The target is an NADPH-dependent FMN reductase, and the binder is a 64-residue minibinder. The site is a cluster of loops and the neighbouring helices and strands, where aromatic side chains sit among small glycines and serines. All structures and outcomes here come from a structural model, so they are plausible predictions that no experiment has checked.

Target sequence: MKKFLPILFIMPFLIGIANAQTTIKQSMERSDKISKILVVYYSHTGNTREIAKQIQAAVGGDIFAIEPLKPYPSEYRKTTEQAKKEITAGFKPEIKSGVANIKDYDTVFIGSPCWWSTIAPPVATFLSKHDLSGQTIIPFMTHGGSGLGHSVSDITKLAPKATIKTGRAFYGSSAPSAKEDVEEWLKDMAK

Starting binder sequence: MKGLTPEERKELERDEAILEVQQEVLEEYSRLVKEGKATKEIRKAYEDALKILAKALGGKVVSM

Predicted complex (target, then binder):
Amino acid sequence: MKKFLPILFIMPFLIGIANAQTTIKQSMERSDKISKILVVYYSHTGNTREIAKQIQAAVGGDIFAIEPLKPYPSEYRKTTEQAKKEITAGFKPEIKSGVANIKDYDTVFIGSPCWWSTIAPPVATFLSKHDLSGQTIIPFMTHGGSGLGHSVSDITKLAPKATIKTGRAFYGSSAPSAKEDVEEWLKDMAK
Amino acid sequence: MKGLTPEERKELERDEAILEVQQEVLEEYSRLVKEGKATKEIRKAYEDALKILAKALGGKVVSM
């Protein structure tokens, strides 16, 4: 009598195990589709940082500030001339740190002020020191009228095995009020 | 200035004058945004001016 009842009790248990295994598999598949996001930026006076924070607020994920070992001058003309020299020479200034676990991310936003129609040199250093093969890069720029310039082309040269999205430029002067523009851009990319 | 032709000196002086105007436009735009006075029409006017100035400089500018 006790041995014949176990079969009847085991069938609901086996169905429960099969349902749990199916639920775990579906949960793992949904987890595997969740993009792990990193927002990386260099900012000189904070405008690019503001856009980076608005992106992170909208999409979640981690954030990382690129810090050059030697700061750029605060004065506009001195910054413009140093940027000219460094970009023309292809100089990659030392940065204080990187992202050791960068391969854990599926999508990496790369933010820079637009300097001489391209990314700032510390961003070039970051890209040259990290292997982004197989990952998606989404550029974002702050600018004073140059838009993206040739920043996307230069990022592609530095990360040739990544998937590089079109990106977007934002006026640095209006960065504090860019939240809706950032959200609209990110919504349009998700379509 | 040493080693510059007269034409090169004139172009440098022109570019420096345009850069000063651009910096003033950037600073005023930033001020209006900070003060909450950058209406849609004001933003367009300042952004159109900045686009013209950056084009005139051939992209020889930095965003701070």

The binder's first helix runs past the target's Y76 and S173, and its second faces the target's G145 and Y171. Its tail, residues 59 to 64, makes backbone hydrogen bonds with the target's T45, C114 and W116, among others. The starting design is the current lead until a variant beats it, and all replacements are in the binder.

## Variant 1: positions 19 and 50

L19→G changes a first-helix leucine resting on target Y76, and L50→F a second-helix leucine against target Y171. The pair is predicted to destabilize the complex severely, and the binder cannot be placed reliably. Glycine removes a side chain and favors helices poorly, while phenylalanine adds bulk; either could be responsible.

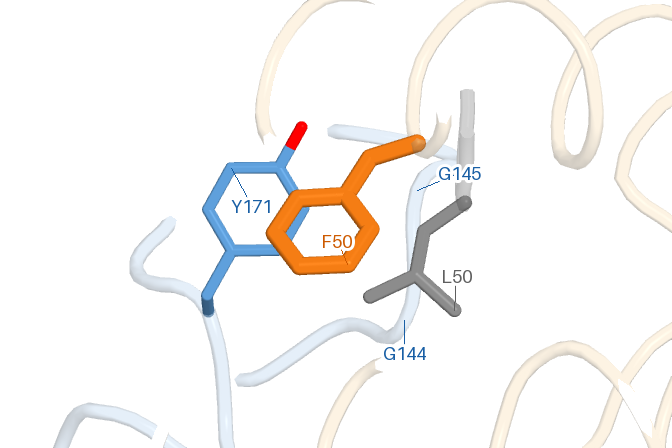
L50→F beside target G144, G145 and Y171, with the old side chain gray, the new one orange and target residues blue. Each close-up shows one of several predicted models, with close polar atoms joined by dashes; the text goes by what most predictions agree on, which may be fewer bonds.

## Variant 2: positions 30, 47, 60 and 61

This variant combines S30→T, E47→N, K60→M and V61→I. S30 hydrogen-bonds to target S173, E47 lies against target Y171 and bonds to it through the backbone, and K60 and V61 engage target W116. The modelled interface deteriorates. The binder shifts: M60 and I61 reach target Y76, but T30 and N47 keep no stable contact. The loosened hold of both helices probably outweighs the gains.

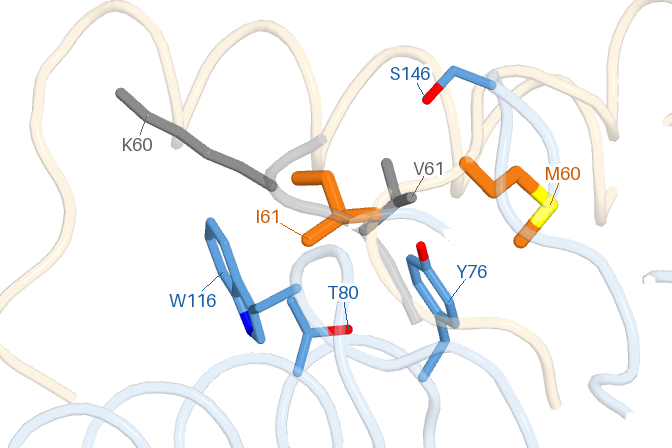
V61→I and K60→M near target Y76, T80 and W116.

## Variant 3: positions 26 and 61

L26→Q alters a residue whose backbone bonds to target S173, and V61→T one paired backbone to backbone with target W116. Here the modelled interface deteriorates sharply. T61 keeps its pairing, but Q26 disengages, as do binder Q23 and Y29. Both replacements make a hydrophobic position polar, which may be the cost.

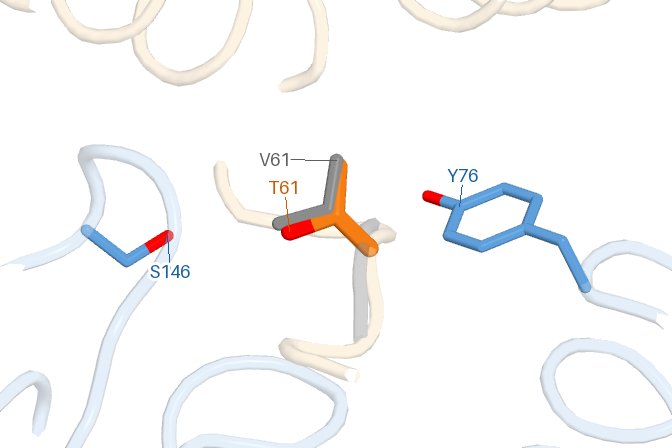
V61→T with target Y76 and S146.

## Variant 4: positions 33 and 62

V33→H replaces a valine touching target S174, and V62→W one nestled among target Y76, T80 and W115. Together they are predicted to destabilize the complex. H33 bonds to target S177 and W62 spreads onto target T79, A83 and W116, but the backbone bond from position 62 to target Y76 disappears, along with hydrogen bonds from both helices. The larger side chains may push the binder out of register.

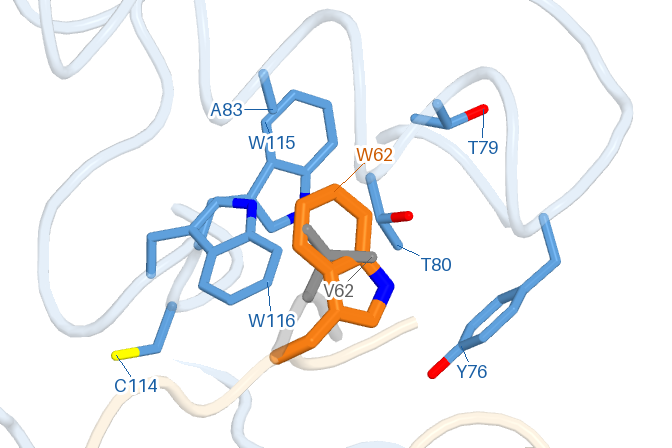
V62→W among target Y76, T79, T80, A83, W115 and W116.

## Variant 5: position 64

M64→I changes the terminal residue, which contacts target H44, T45, Y76 and T79 and makes backbone bonds to T45. The modelled interface improves, and this becomes the current lead. I64 retains target Y76 and bonds through its backbone to target N47. Since its own contacts shrink, the benefit may lie elsewhere: binder L26, V33 and R43 now reach target Y76, P176 and S177, respectively.

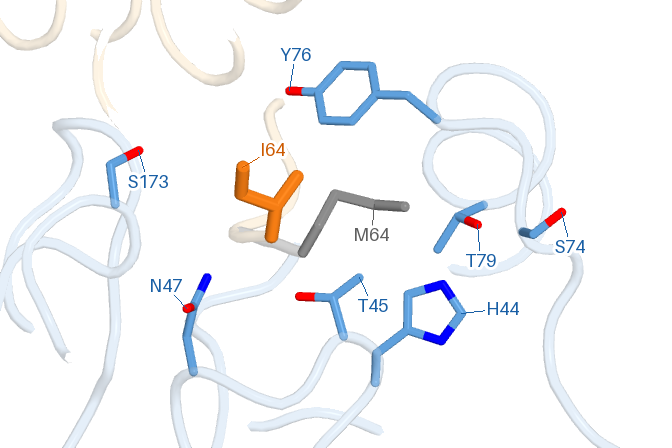
M64→I near target H44, T45, N47, Y76 and T79.

## Variant 6: positions 50 and 51

L50→M and K51→H sit together on the second helix, where L50 leans on target Y171 and K51 only grazes target G145 and Y171. A large destabilization is predicted. H51 bonds to the target's G145 backbone, but M50 merely brushes the target, and binder Q22 and L26 lose their hydrogen bonds. The new bond may come at the expense of the first helix's seating.

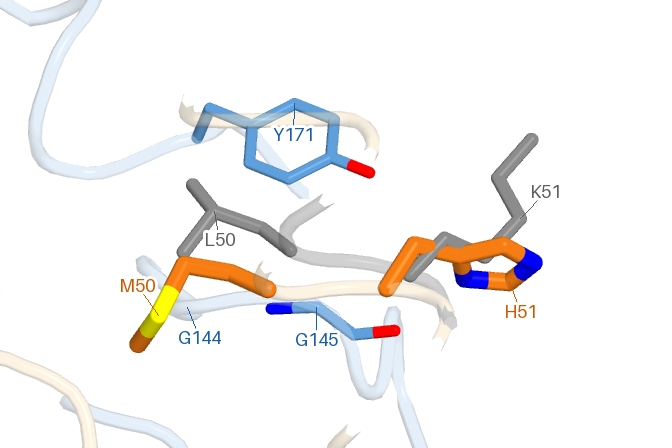
L50→M and K51→H facing target G144, G145 and Y171.

## Variant 7: position 19

L19→V shortens a side chain that, in the current lead, lies against target R77. The modelled interface deteriorates. V19 touches target Y76 instead, binder Q22 moves its hydrogen bond from target G144 to Y76, and binder R43 and E47 lose theirs. Valine's shorter reach and poorer fit in a helix could explain the rearrangement.

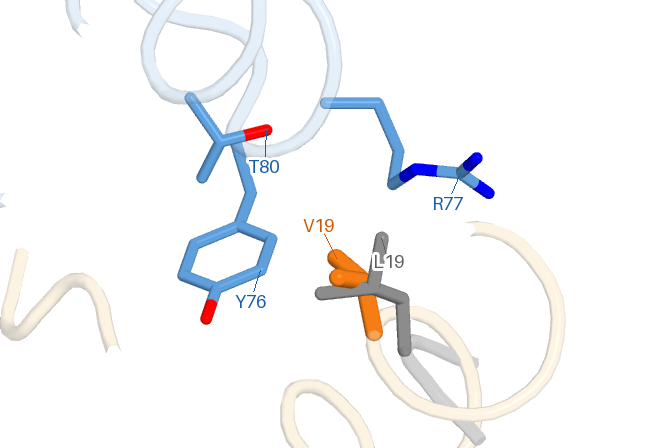
L19→V beside target Y76, R77 and T80.

## Variant 8: positions 26, 33, 43 and 47

L26→I, V33→T, R43→F and E47→S span both helices. On the target, L26 contacts Y76 and S173, V33 touches S174 and P176, R43 bonds to S177, and E47 engages Y171. The set is predicted to destabilize the complex greatly, leaving no trustworthy arrangement. Changing so many contacts with one stretch of the target at once may be too much, but no single cause can be identified.

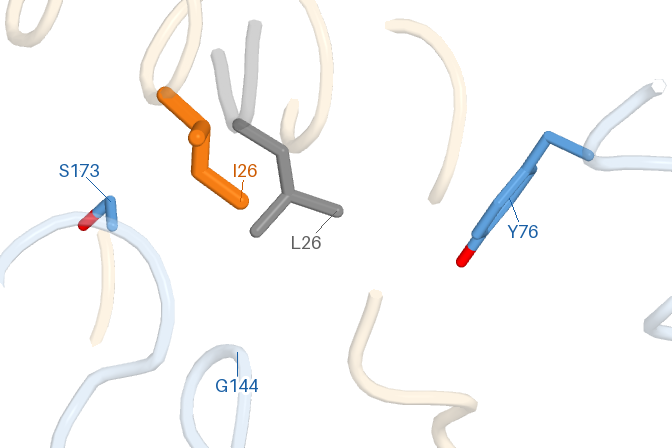
L26→I with target Y76, G144 and S173.

## Variant 9: positions 26, 43, 47 and 51

Next come L26→S, R43→S, E47→L and K51→W. L26 holds target Y76 and S173, R43 target S177 and E47 target Y171, while K51 sits at the margin. The modelled interface deteriorates drastically, and the binder's position becomes uncertain. The serines remove reach, and leucine and tryptophan put hydrophobic bulk where charges were; any of these could contribute.

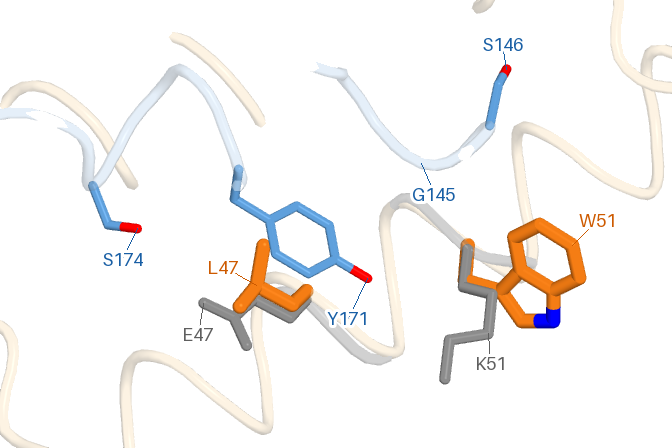
E47→L and K51→W laid onto the earlier design's pose, near target G145, S146, Y171 and S174.

## Variant 10: positions 22 and 64

Q22→Y replaces a glutamine bonded to the target's G144 backbone. I64→M restores the original terminal residue in place of one touching target N47 and Y76. The combination is predicted to stabilize the complex and becomes the current lead. Y22 keeps the G144 bond and lays its ring against target Y76 and G144, while M64 recovers its earlier contacts.

This design differs from the start only at position 22, so tyrosine accounts for the gain over the start. It probably helps by adding buried surface without giving up the hydrogen bond.

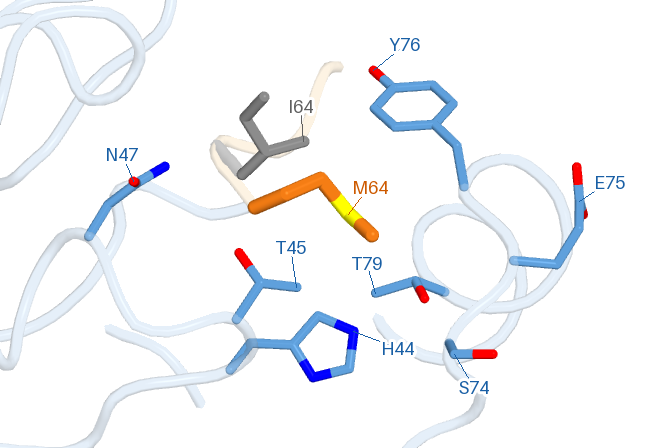
I64→M among target H44, T45, N47, Y76 and T79.

## Variant 11: positions 19, 29, 60 and 63

The replacements are L19→R, Y29→R, K60→E and S63→I. L19, Y29 and K60 rest on target R77, S173 and W116, respectively, and S63 bonds to target C114, W115 and T142. The prediction is a severe destabilization, with no dependable placement. R19 could repel target R77, and I63 brings a bulky nonpolar group into a polar niche, though neither effect is isolated.

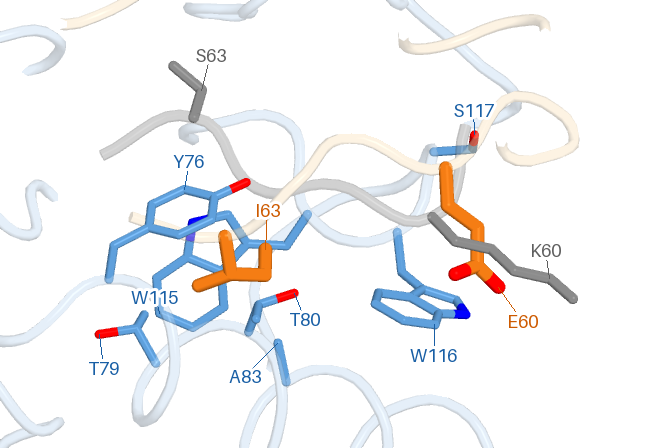
S63→I and K60→E laid onto the earlier design's pose, with target Y76, W115, W116 and S117.

## Variant 12: positions 23 and 47

Q23→L changes a residue that touches target Y76 and bonds to target R77, and E47→Q removes the charge beside target Y171. The modelled interface is essentially unchanged in quality, so the current lead stays. L23 keeps Y76 without the R77 bond, and Q47 reproduces the glutamate's contacts. Neither that bond nor that charge seems essential.

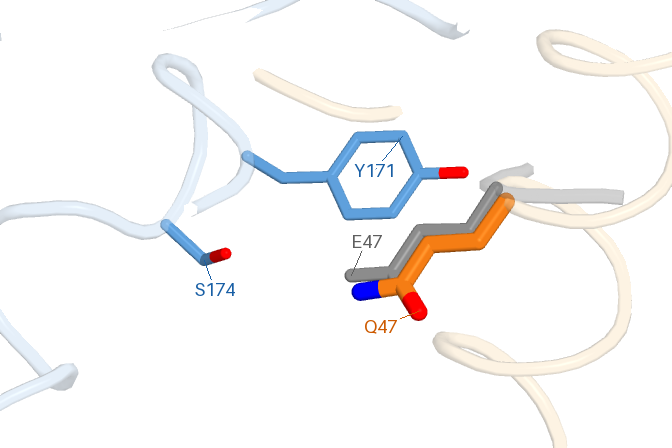
E47→Q next to target Y171 and S174.

## Variant 13: positions 47 and 54

E47→L again alters the contact with target Y171, now alongside A54→P, where alanine sits against target G145. These are predicted to destabilize the complex heavily, and the model finds no convincing fit. Proline lacks the amide hydrogen a helix needs and may distort this one, although the leucine could also be at fault.

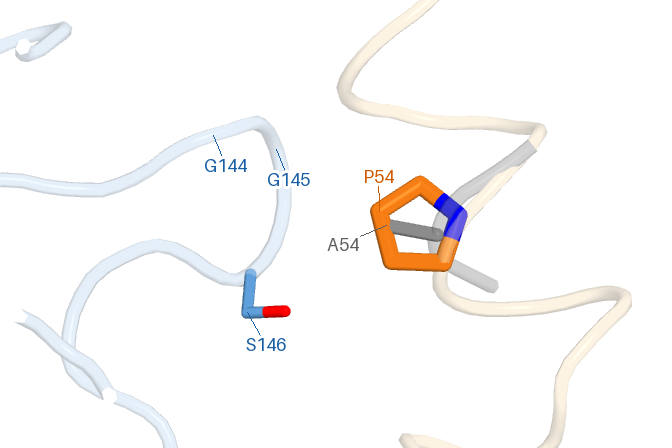
A54→P laid onto the earlier design's pose, by target G144, G145 and S146.

## Variant 14: positions 23, 50, 62 and 63

This variant carries Q23→I, L50→M, V62→I and S63→D. On the target, Q23 contacts Y76 and R77, L50 contacts Y171, V62 sits among Y76, T80 and W115, and S63 engages C114, W115, T142 and H143. The modelled interface improves, and all four pass into the current lead.

I23 lies against target Y76 and R77, M50 moves to target G144, and I62 adds target T79 while keeping its backbone bond. D63 hydrogen-bonds to target N47 and T142, plausibly occupying a site that normally receives the flavin's phosphate. The credit cannot be divided, but M50 is evidently tolerable in this company, unlike in variant 6.

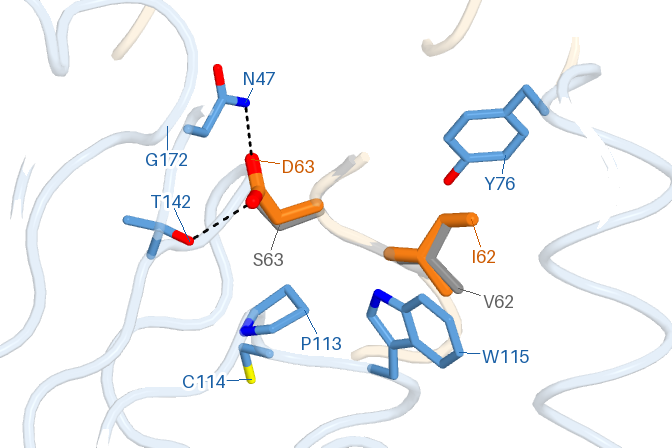
S63→D and V62→I with target N47, Y76, P113, C114, W115 and T142.

## Variant 15: position 61

V61→R puts a long, charged side chain on the residue whose backbone pairs with target W116. This alone is predicted to destabilize the complex markedly. R61 keeps the pairing and bonds to target S146, but binder Y22 and L26 leave target Y76, and M50 leaves target G144. Arginine probably crowds the space where the tail and helices meet.

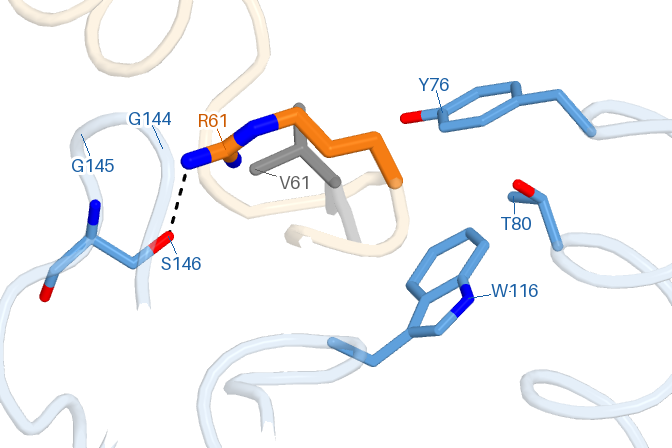
V61→R near target Y76, W116, G144 and S146.

## Variant 16: positions 16, 20, 47 and 54

E16→K, E20→Q, E47→L and A54→G come together. E16 forms a salt bridge with target R77, which E20 only skims; E47 engages target Y171 and S174, and A54 touches target G145. The modelled interface deteriorates greatly. Q20 bonds to R77, but K16 disengages, L47 slides to target S173, G54 makes only faint contact, and binder Y22 loses target G144. Charge reversal and a less well-seated second helix are both plausible causes.

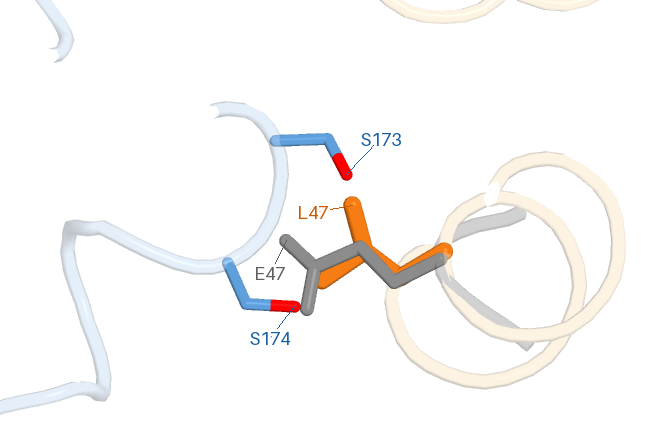
E47→L near target S173 and S174, with the old binder laid onto the new pose.

## Variant 17: position 51

K51→R exchanges basic residues at a position in glancing contact with target G145 and Y171. Predicted stability stays about level, and the replacement is not kept. R51 is just as peripheral, which likely explains the indifference.

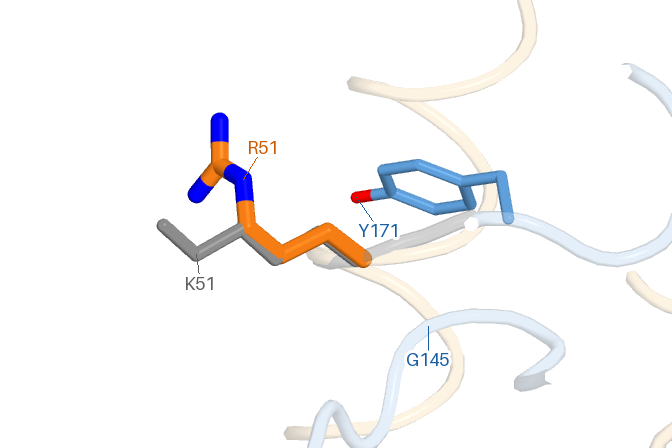
K51→R beside target G145 and Y171.

## Variant 18: position 61

V61→L enlarges the hydrophobic residue paired with target W116. The modelled interface neither improves nor deteriorates appreciably, and valine stays. L61 keeps the pairing and reaches target G144, while binder M50 moves from there to target Y171 and binder G59 loses a backbone bond to target S117. Gains and losses appear to cancel.

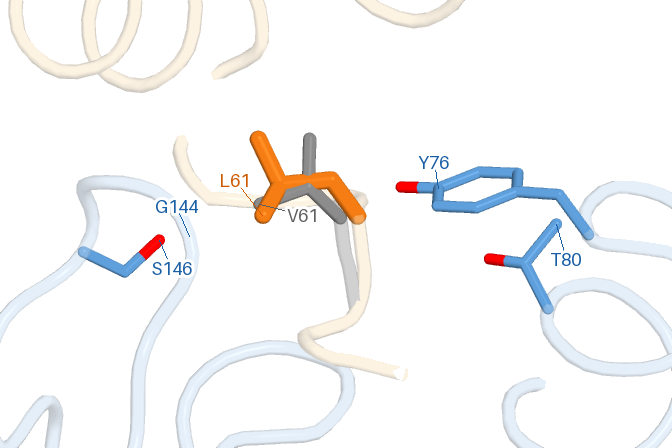
V61→L with target Y76, T80, G144 and S146.

## What the target favors

The best design is variant 14, predicted to form a much more stable complex than the start, with a confidently modelled interface. It carries Q22→Y, Q23→I, L50→M, V62→I and S63→D.

Final binder sequence: MKGLTPEERKELERDEAILEVYIEVLEEYSRLVKEGKATKEIRKAYEDAMKILAKALGGKVIDM

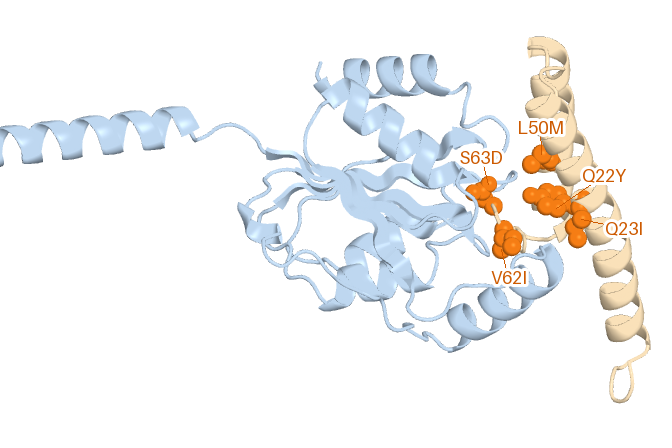
The whole final complex, with the target pale blue, the binder pale orange and side chains that differ from the start as orange spheres.

The predictions favor a tail that keeps its backbone bonds to target T45, Y76 and C114 through S117. That means valine or leucine at binder position 61, a medium branched hydrophobe at 62, and a small polar residue such as aspartate at 63, with methionine or isoleucine acceptable at 64.

On the first helix, they favor tyrosine at 22, bridging target Y76 and G144. The best design surrounds it with hydrophobic residues at 23 and 26 against target Y76, and a glutamate at 16 opposite target R77. On the second helix, glutamate or glutamine at 47 suits target Y171, with methionine or leucine at 50 and alanine at 54 near the target's glycine loop.

The clearest things to avoid are arginine at 61 and valine at 19, each unfavorable by itself in the model. Tryptophan at 62, isoleucine at 63, leucine at 47, proline or glycine at 54, and polar residues at 26 appear only in variants predicted to be less stable, but always alongside other replacements, so the case against them is weaker.